Side-chain edits to a minibinder against bacterial DnaJ

The target was the bacterial molecular chaperone DnaJ.

Target sequence: MEVAMFDELSSEDEKKKWLFKENIRLQELSRNLEDERKLIEIQMGMLQRQQSKNMLLKKQLESQRDLFEQKWNILERETRQLAIDKDKFEREKLIYKDKVYREARRSMSNAENVKIFFKGVEDTASLKKRYKALLKIYHPDNMHGDKELLQAINTEYERLSRFYLGT

Starting binder sequence: SEAEREEYLRFLRVLRESIAFRLESYLNSAREEYRDNGPEMSPEELREFRDDVKEGADDYRLFIRILDEARAAAEAS

Predicted structure:
Amino acid sequence: MEVAMFDELSSEDEKKKWLFKENIRLQELSRNLEDERKLIEIQMGMLQRQQSKNMLLKKQLESQRDLFEQKWNILERETRQLAIDKDKFEREKLIYKDKVYREARRSMSNAENVKIFFKGVEDTASLKKRYKALLKIYHPDNMHGDKELLQAINTEYERLSRFYLGT
Amino acid sequence: SEAEREEYLRFLRVLRESIAFRLESYLNSAREEYRDNGPEMSPEELREFRDDVKEGADDYRLFIRILDEARAAAEAS
């Protein structure tokens, strides 16, 4: 009877011992889980701050991109306008050149007006030099198809050539 | 008469502008030839090129001077 009671008491002491150890184990586990939970909260806070920084950086980059695109579009429009203005200027030069040549031909239809080209000629040598210079300037390929100007120059050259040769 | 003098001055101005245009075209053509062929020219060839361009340009400038003197004379009368 005492051996059976002693065995039961011994079994009760082992159960209490086991429950005490188990309680310590559960308290330690609970403390470790709380420490992990706090660490996770710190890590989540860091992640949220990093996400906020990334969001602000993204908005900054989008604003810089939009500003760059705006400046690029202005530059593109100005470059196109410059090309248009250059093309207009080249056409205006051609129109002005044609106007000057037409006015010169109209004014030179009078044979007296070509005498100005030979002003200051005093001998056959200077006459020939002046005439060669005029032929270079008014070469048929460079004339606007005005034979009357070249004929007037040739006529005055022949008249002056006879004068200086004494024929 | 005054009308004849004004027409003569207009003639001198138009002719001067025509010759000045031809001079500028001549000089532009010379600049393009130098740009295309200049790197391959010897020092002697480059001197000859410059002298030829100057001689041609001086012919144009002579006629511009003649026209300027004629205009000055007509304006003084």
């Amino acid at each position: 009877m005492e051996v059976a009671m002693f065995d039961e008491l011994s079994s009760e002491d082992e159960k209490k011992k086991w429950l005490f150890k188990e309680n310590i184990r559960l308290q330690e586990l609970s403390r470790n889980l709380e420490d992990e939970r706090k660490l996770i909260e710190i890590q989540m806070g860091m992640l949220q701050r990093q996400q906020s920084k990334n969001m602000l950086l993204k908005k900054q980059l989008e604003s810089q991109r939009d500003l760059f695109e705006q400046k690029w579009n202005i530059l593109e429009r100005e470059t196109r306008q410059l090309a248009i203005d250059k093309d207009k200027f080249e056409r205006e030069k051609l129109i002005y050149k044609d106007k000057v040549y037409r006015e010169a031909r109209r004014s030179m239809s009078n044979a007296e007006n070509v005498k100005i080209f030979f002003k200051g000629v005093e001998d056959t040598a200077s006459l020939k030099k002046r005439y060669k210079a005029l032929l270079k300037i008014y070469h048929p390929d460079n004339m606007h198809g005005d034979k009357e100007l070249l004929q007037a120059i040739n006529t005055e050259y022949e008249r002056l050539s006879r004068f200086y040769l004494g024929t | 008469s005054e009308a004849e003098r004004e027409e003569y001055l207009r003639f001198l101005r138009v002719l001067r502008e025509s010759i000045a245009f031809r001079l500028e075209s001549y000089l532009n053509s010379a600049r393009e030839e130098y740009r295309d062929n200049g790197p391959e020219m010897s020092p002697e060839e480059l001197r000859e090129f410059r002298d030829d361009v100057k001689e041609g340009a001086d012919d144009y400038r002579l006629f511009i001077r003649i026209l300027d003197e004629a205009r000055a004379a007509a304006e003084a009368s």

All structures and binding outcomes described here were computed predictions, not measurements.

1. The first step put tyrosine in place of binder Phe11 and isoleucine in place of Tyr60. Phe11, on helix 1, lay against the target's Ser107, Met108, Asn113 and Ile116, and Tyr60, on helix 2, against its Ile137. Once both edits were in, the binder was predicted to bind more loosely, so the starting design stayed the current lead. The variant could not be placed reliably, leaving no contacts to explain the loss.

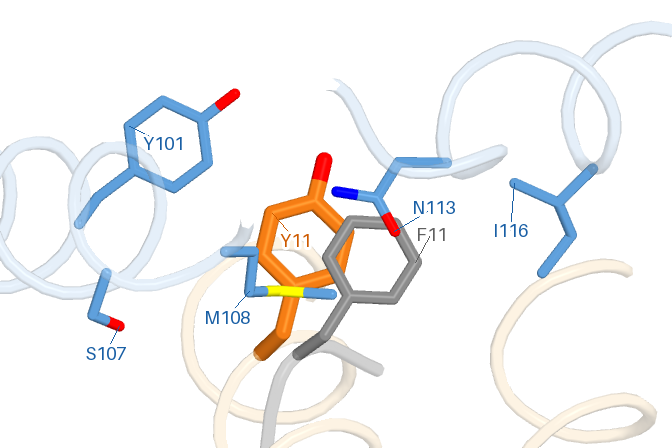
Tyrosine in place of Phe11 near target Ser107, Met108, Asn113 and Ile116, with the old side chain gray, the new one orange and target residues blue. Only one of the repeated predictions is pictured each time, with dashes for its possible hydrogen bonds; the text follows the consensus of the predictions, so the two can differ.

2. Next came isoleucine in place of Val14, which touched target Glu103 and Ala104 from helix 1, and serine in place of Asp59, which touched target Ala133 from helix 2. Against the current lead, the pair won by a wide margin on predicted binding and was carried forward. Both residues kept their partners. Elsewhere, binder Leu15, Phe21 and Glu24 gained contacts with target Met108, Tyr101 and Lys93 respectively, while binder Arg22 and Leu62 each lost a contact. Helix 1 may have seated better, though neither edit was tested alone.

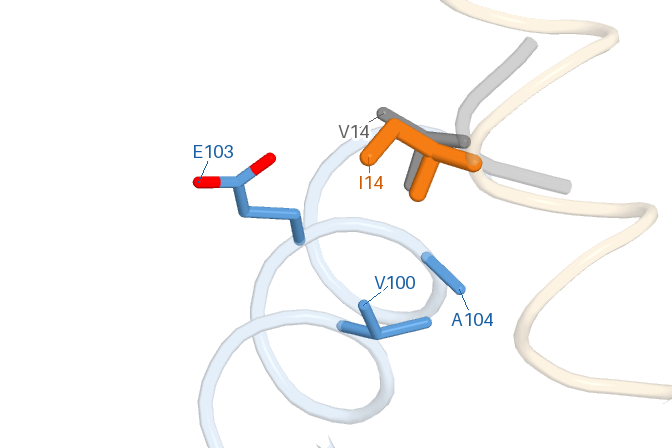
Isoleucine in place of Val14, beside target Val100, Glu103 and Ala104.

3. Helix 1 received tyrosine in place of Arg10, which formed a salt bridge with target Glu103, and asparagine in place of Glu17, which leaned on and hydrogen-bonded to target Tyr96. In this variant, predicted recognition of the target was far poorer. No dependable arrangement of the complex emerged. Tyrosine lacks the charge for that bridge, and asparagine may have been too short to reach Tyr96.

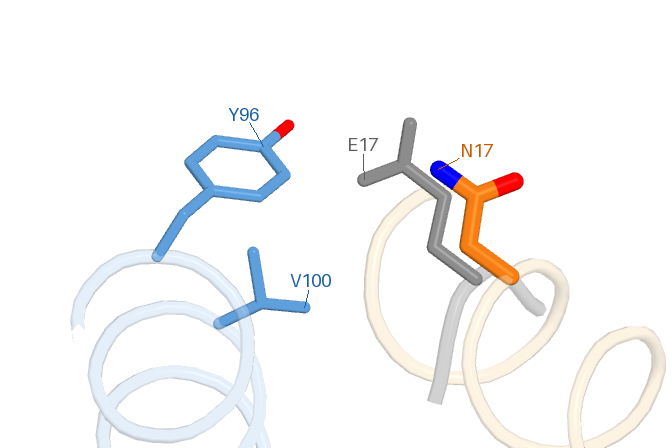
Asparagine in place of Glu17, with target Tyr96 and Val100.

4. This step tried histidine in place of Phe11, the ring against target Met108 and Ile116, and glutamine in place of Glu55, which paired with target Lys136 from helix 2. With these edits made, the binder was expected to hold the target much more loosely. His11 met target Ser109 and hydrogen-bonded to Asn113, while Gln55 only grazed Lys136. A new polar contact probably could not repay the loss of both hydrophobic packing and a salt bridge.

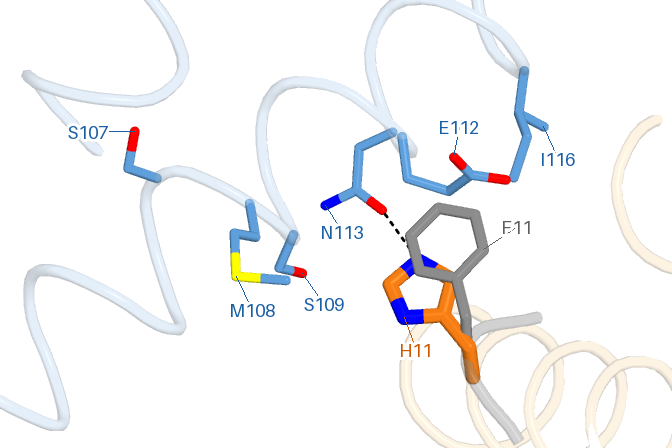
Histidine in place of Phe11, among target Met108, Ser109, Asn113 and Ile116.

5. The edits were phenylalanine in place of Ile14, beside target Glu103 and Ala104, and tyrosine in place of Phe63, which reached from helix 2 to target Phe117, Arg130, Ala133, Leu134 and Ile137. Compared with the current lead, they lost heavily on computed binding. The variant's position on the target was uncertain. A ring might have crowded position 14, or a hydroxyl might have been costly to bury at the largely nonpolar site around 63.

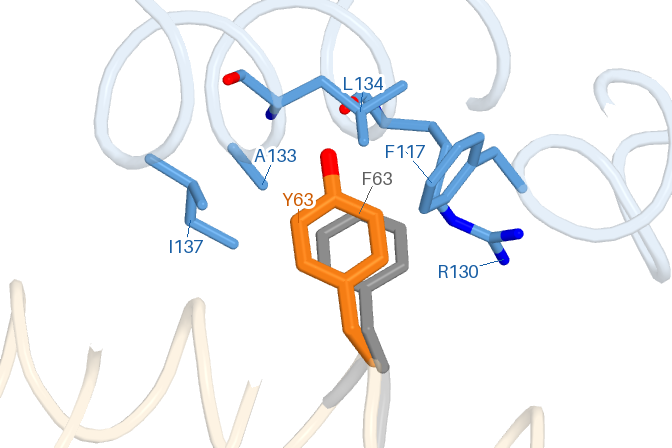
Tyrosine in place of Phe63, overlaid on the earlier design's pose, with target Phe117, Arg130, Ala133, Leu134 and Ile137.

6. Alanine went in place of Ser18, which rested on target Tyr101, and glutamine in place of Leu62, which only brushed target Arg130 and Ala133. Modelled recognition of the target was much poorer in this variant. There was no trustworthy bound structure, and the modest contacts of the old residues did not explain so large a drop.

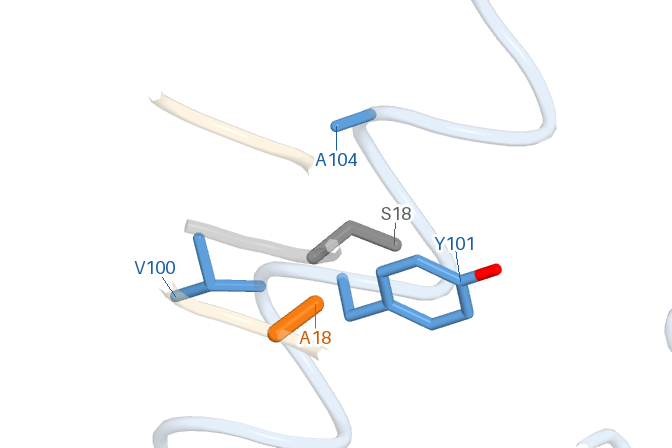
Alanine in place of Ser18, near target Val100, Tyr101 and Ala104.

7. Threonine in place of Phe11 was paired with methionine in place of Ala70. Phe11 covered the target patch around Met108 and Ile116, while Ala70, late in helix 2, skimmed target Ile116 and Lys119. Once edited, the binder was predicted to bind far more loosely. Neither new residue held a stable contact, and binder Leu15 and Leu67 came away from target Met108 and Ile116. Threonine was plausibly too small to stand in for the ring, though methionine may have contributed.

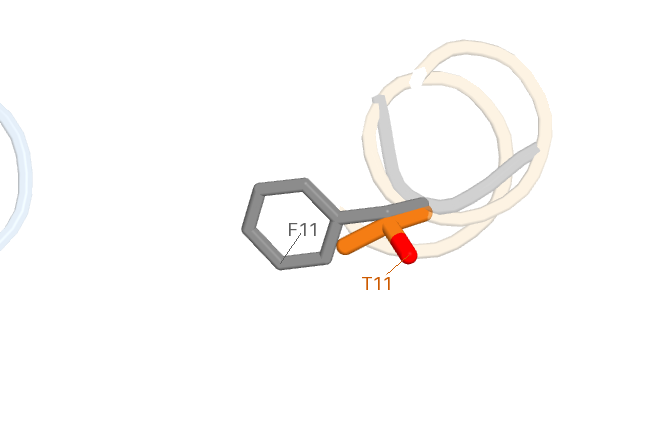
Threonine in place of Phe11, with the old binder overlaid on the new pose and no target residue near enough to draw.

8. Aspartate was put in place of Ser25, a helix 1 residue that scarcely reached target Lys97, and valine in place of Leu67, which sat against target Ile116. Against the current lead, this pair won on predicted binding, and both edits were kept. Asp25 formed a salt bridge with Lys97, hydrogen-bonded to target Tyr101 and His144, and rested against that histidine, whereas Val67 hardly touched Ile116. The new polar network seemed the likelier source of the gain, although it was not tested separately.

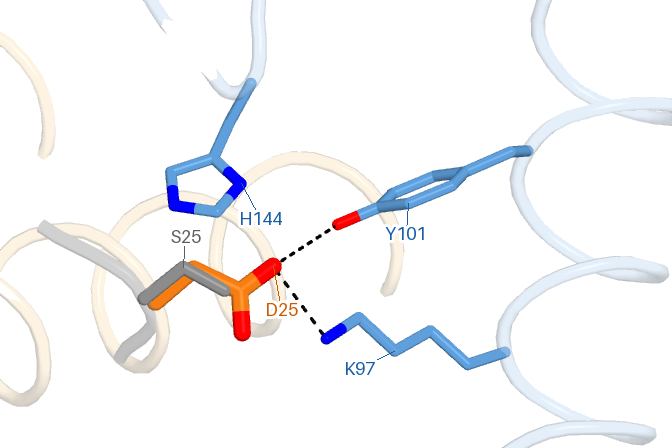
Aspartate in place of Ser25, with target Lys97, Tyr101 and His144.

9. The next edits were aspartate in place of Ser18, next to target Tyr101, and valine in place of Ala70, at the fringe of target Ile116 and Lys119. In this variant, computed recognition was poorer. Asp18 kept Tyr101, reached target Ala104 and hydrogen-bonded to target Tyr138, and Val70 met Lys119. The added contacts did not account for the loss; stripping water from a carboxylate may have cost more than they returned.

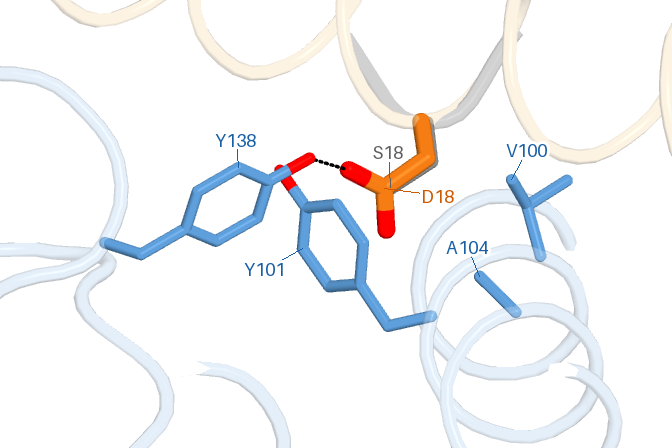
Aspartate in place of Ser18, among target Val100, Tyr101, Ala104 and Tyr138.

10. This step placed lysine in place of Glu24, the salt-bridge partner of target Lys93, and aspartate in place of Ala70, which lightly touched target Ile116 and Lys119. Set against the current lead, the pair roughly tied on predicted binding and was not kept. Lys24 found no lasting partner, while Asp70 contacted both target neighbors and formed a salt bridge with Lys119. One bridge may have offset the other, or neither mattered much.

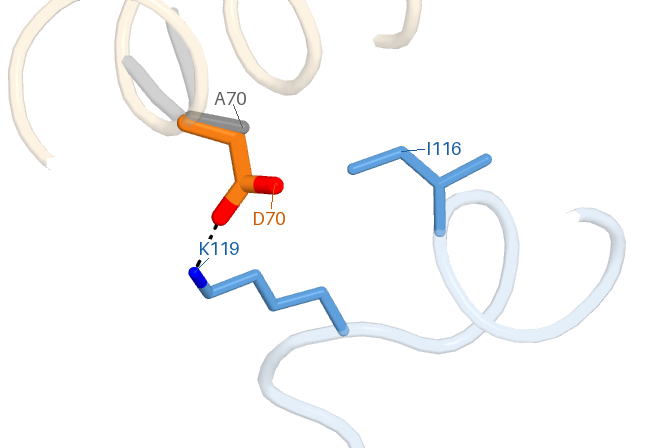
Aspartate in place of Ala70, beside target Ile116 and Lys119.

11. Isoleucine in place of Arg22 came with tyrosine in place of the loosely engaged Ala70. From helix 1, Arg22 lay along target Tyr101 and Tyr138, hydrogen-bonded to the target's His144 backbone and paired with its Asp146. With both edits present, modelled binding was much looser. Ile22 touched Tyr101 and His144 but made neither polar link, and Tyr70 settled against target Ile116 and Lys119. Extra packing apparently could not replace arginine's reach and charge.

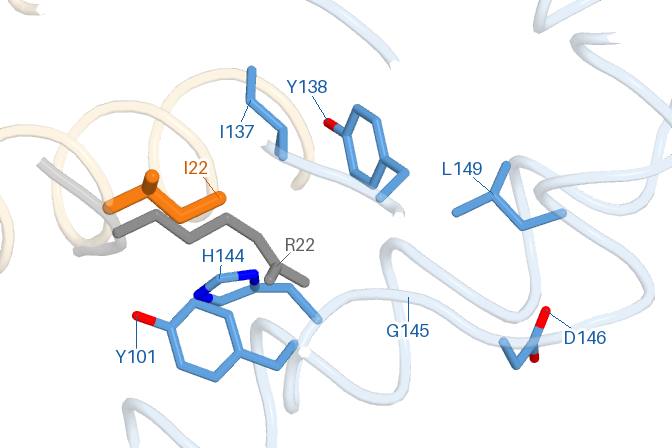
Isoleucine in place of Arg22, near target Tyr101, Tyr138, His144 and Asp146.

12. Helix 2 took methionine in place of Phe63, which occupied the target site around Phe117 and Leu134, and proline in place of Ile66, which touched target Ile116. Predicted recognition was intact in this variant, but the current lead stayed. Met63 kept all the ring's target partners except Ala133, and Pro66 met target Arg130. A flexible hydrophobic side chain could seemingly substitute for the ring. Proline usually disturbs helices, so its tolerance here should not be generalized.

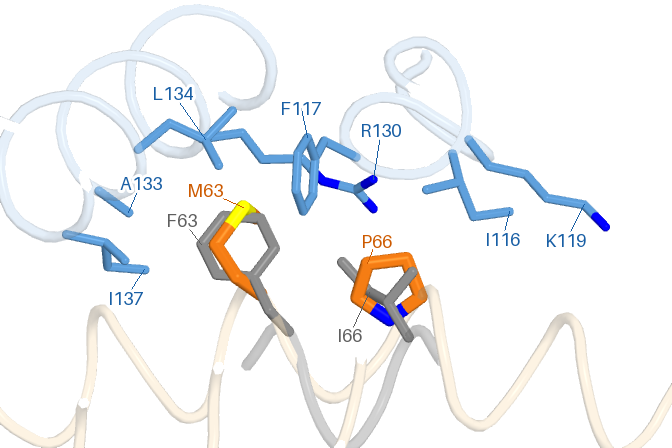
Methionine in place of Phe63 and proline in place of Ile66, with target Ile116, Phe117, Arg130, Leu134 and Ile137.

13. Two starting residues returned: valine in place of Ile14, against target Glu103 and Ala104, and leucine in place of Val67, just within reach of target Ile116. Once they were restored, the binder was expected to bind about as before, and the current lead was retained. Val14 kept the same partners, and Leu67 regained its packing with Ile116. This suggested that binder Ser59 and Asp25 mattered more in the earlier gains, unless the two reversions cancelled out.

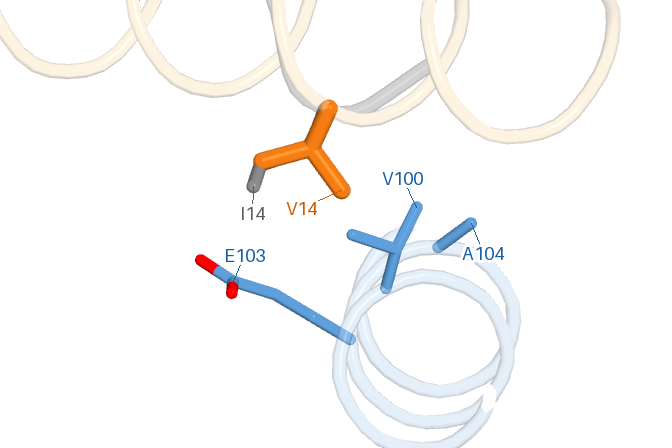
Valine in place of Ile14, beside target Val100, Glu103 and Ala104.

14. Valine in place of Ile14, the neighbor of target Glu103 and Ala104, was now combined with arginine in place of Tyr60, which lay on target Ile137 and hydrogen-bonded to target Asn142. Against the current lead, this combination lost badly on predicted binding. Val14 retained only Ala104, and Arg60 only Ile137. Since valine had been tolerated in step 13, albeit alongside Leu67, suspicion fell on the loss of the tyrosine's ring and hydrogen bond.

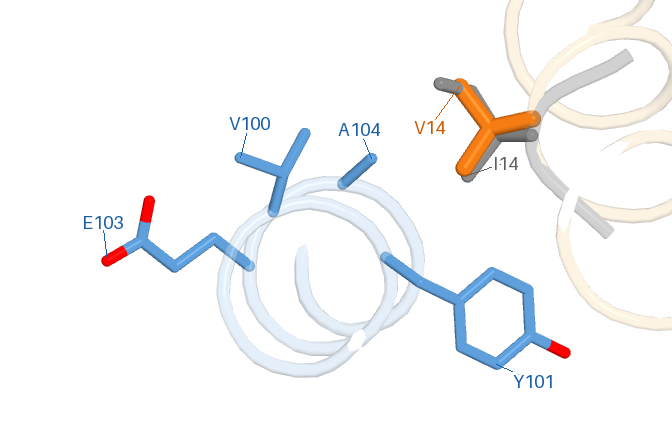
Valine in place of Ile14, with target Val100, Tyr101, Glu103 and Ala104.

15. Leucine went in place of Asp25, which linked target Lys97, Tyr101 and His144, and serine in place of Tyr26, which grazed His144. In this variant, recognition of the target was predicted to be poorer. Leu25 merely rested on His144, Ser26 stayed marginal, and binder Leu15, Ser18 and Glu24 lost contacts. That fitted a need for polar bonding at position 25, though the serine could have shared the blame.

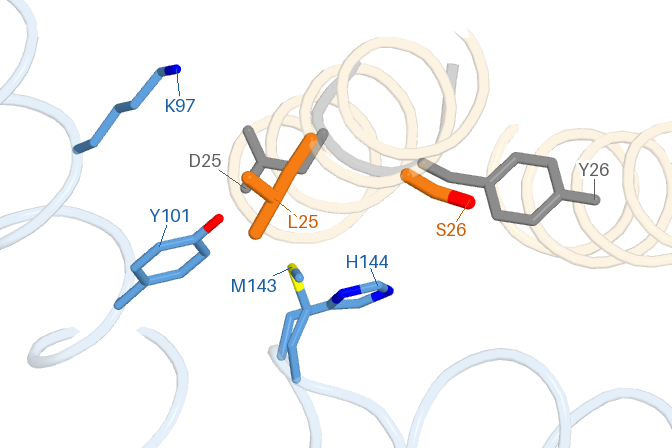
Leucine in place of Asp25 and serine in place of Tyr26, near target Lys97, Tyr101, Met143 and His144.

16. This step used phenylalanine in place of Tyr26, at the edge of target His144, and threonine in place of Ser59, by now only faintly touching target Ala133, Lys136 and Ile137. Relative to the current lead, the pair about tied on computed binding and was not taken forward. Phe26 remained peripheral, while Thr59 fitted against Ala133 and Ile137. The tyrosine hydroxyl looked dispensable, and position 59 seemed to accept another small, neutral residue.

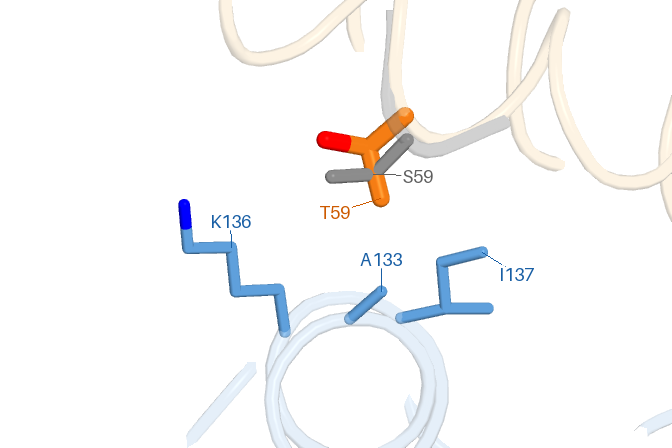
Threonine in place of Ser59, with target Ala133, Lys136 and Ile137.

The best design overall came from step 8, with isoleucine in place of Val14, aspartate in place of Ser25, serine in place of Asp59 and valine in place of Leu67. It was predicted to bind far better than the starting design, with a confidently modelled interface.

Final binder sequence: SEAEREEYLRFLRILRESIAFRLEDYLNSAREEYRDNGPEMSPEELREFRDDVKEGADSYRLFIRIVDEARAAAEAS

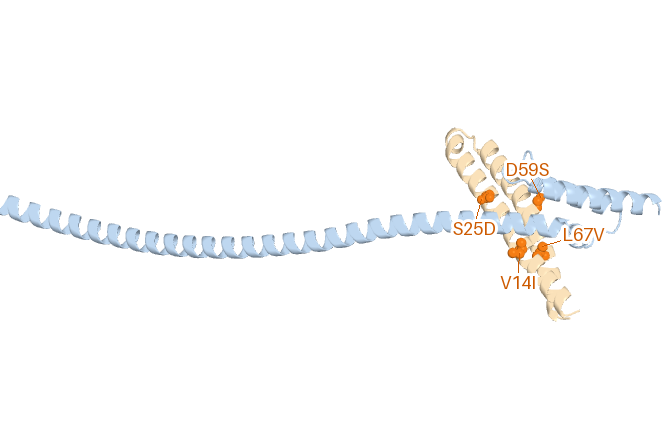
The whole final complex, with the target pale blue, the binder pale orange and side chains that differ from the start as orange spheres.

The predictions favored large hydrophobic side chains at two binder positions: phenylalanine at 11, against target Met108 and Ile116, and phenylalanine or methionine at 63, against target Phe117, Leu134 and Ile137. They also favored specific polar links, with binder Arg22 reaching target His144 and Asp146, Asp25 joining target Lys97, Tyr101 and His144, and Tyr60 bonding to target Asn142. The better-predicted designs had serine or threonine at binder position 59, valine or isoleucine at 14, and serine at 18.

Because edits came in pairs, the warnings were less certain for any single residue. The predictions disfavored variants with a smaller or more polar residue at binder position 11, a ring at 14, tyrosine at 63, aliphatic side chains at 22 or 25, or arginine at 60, as well as those that gave up the charges of binder Arg10, Glu17 or Glu55.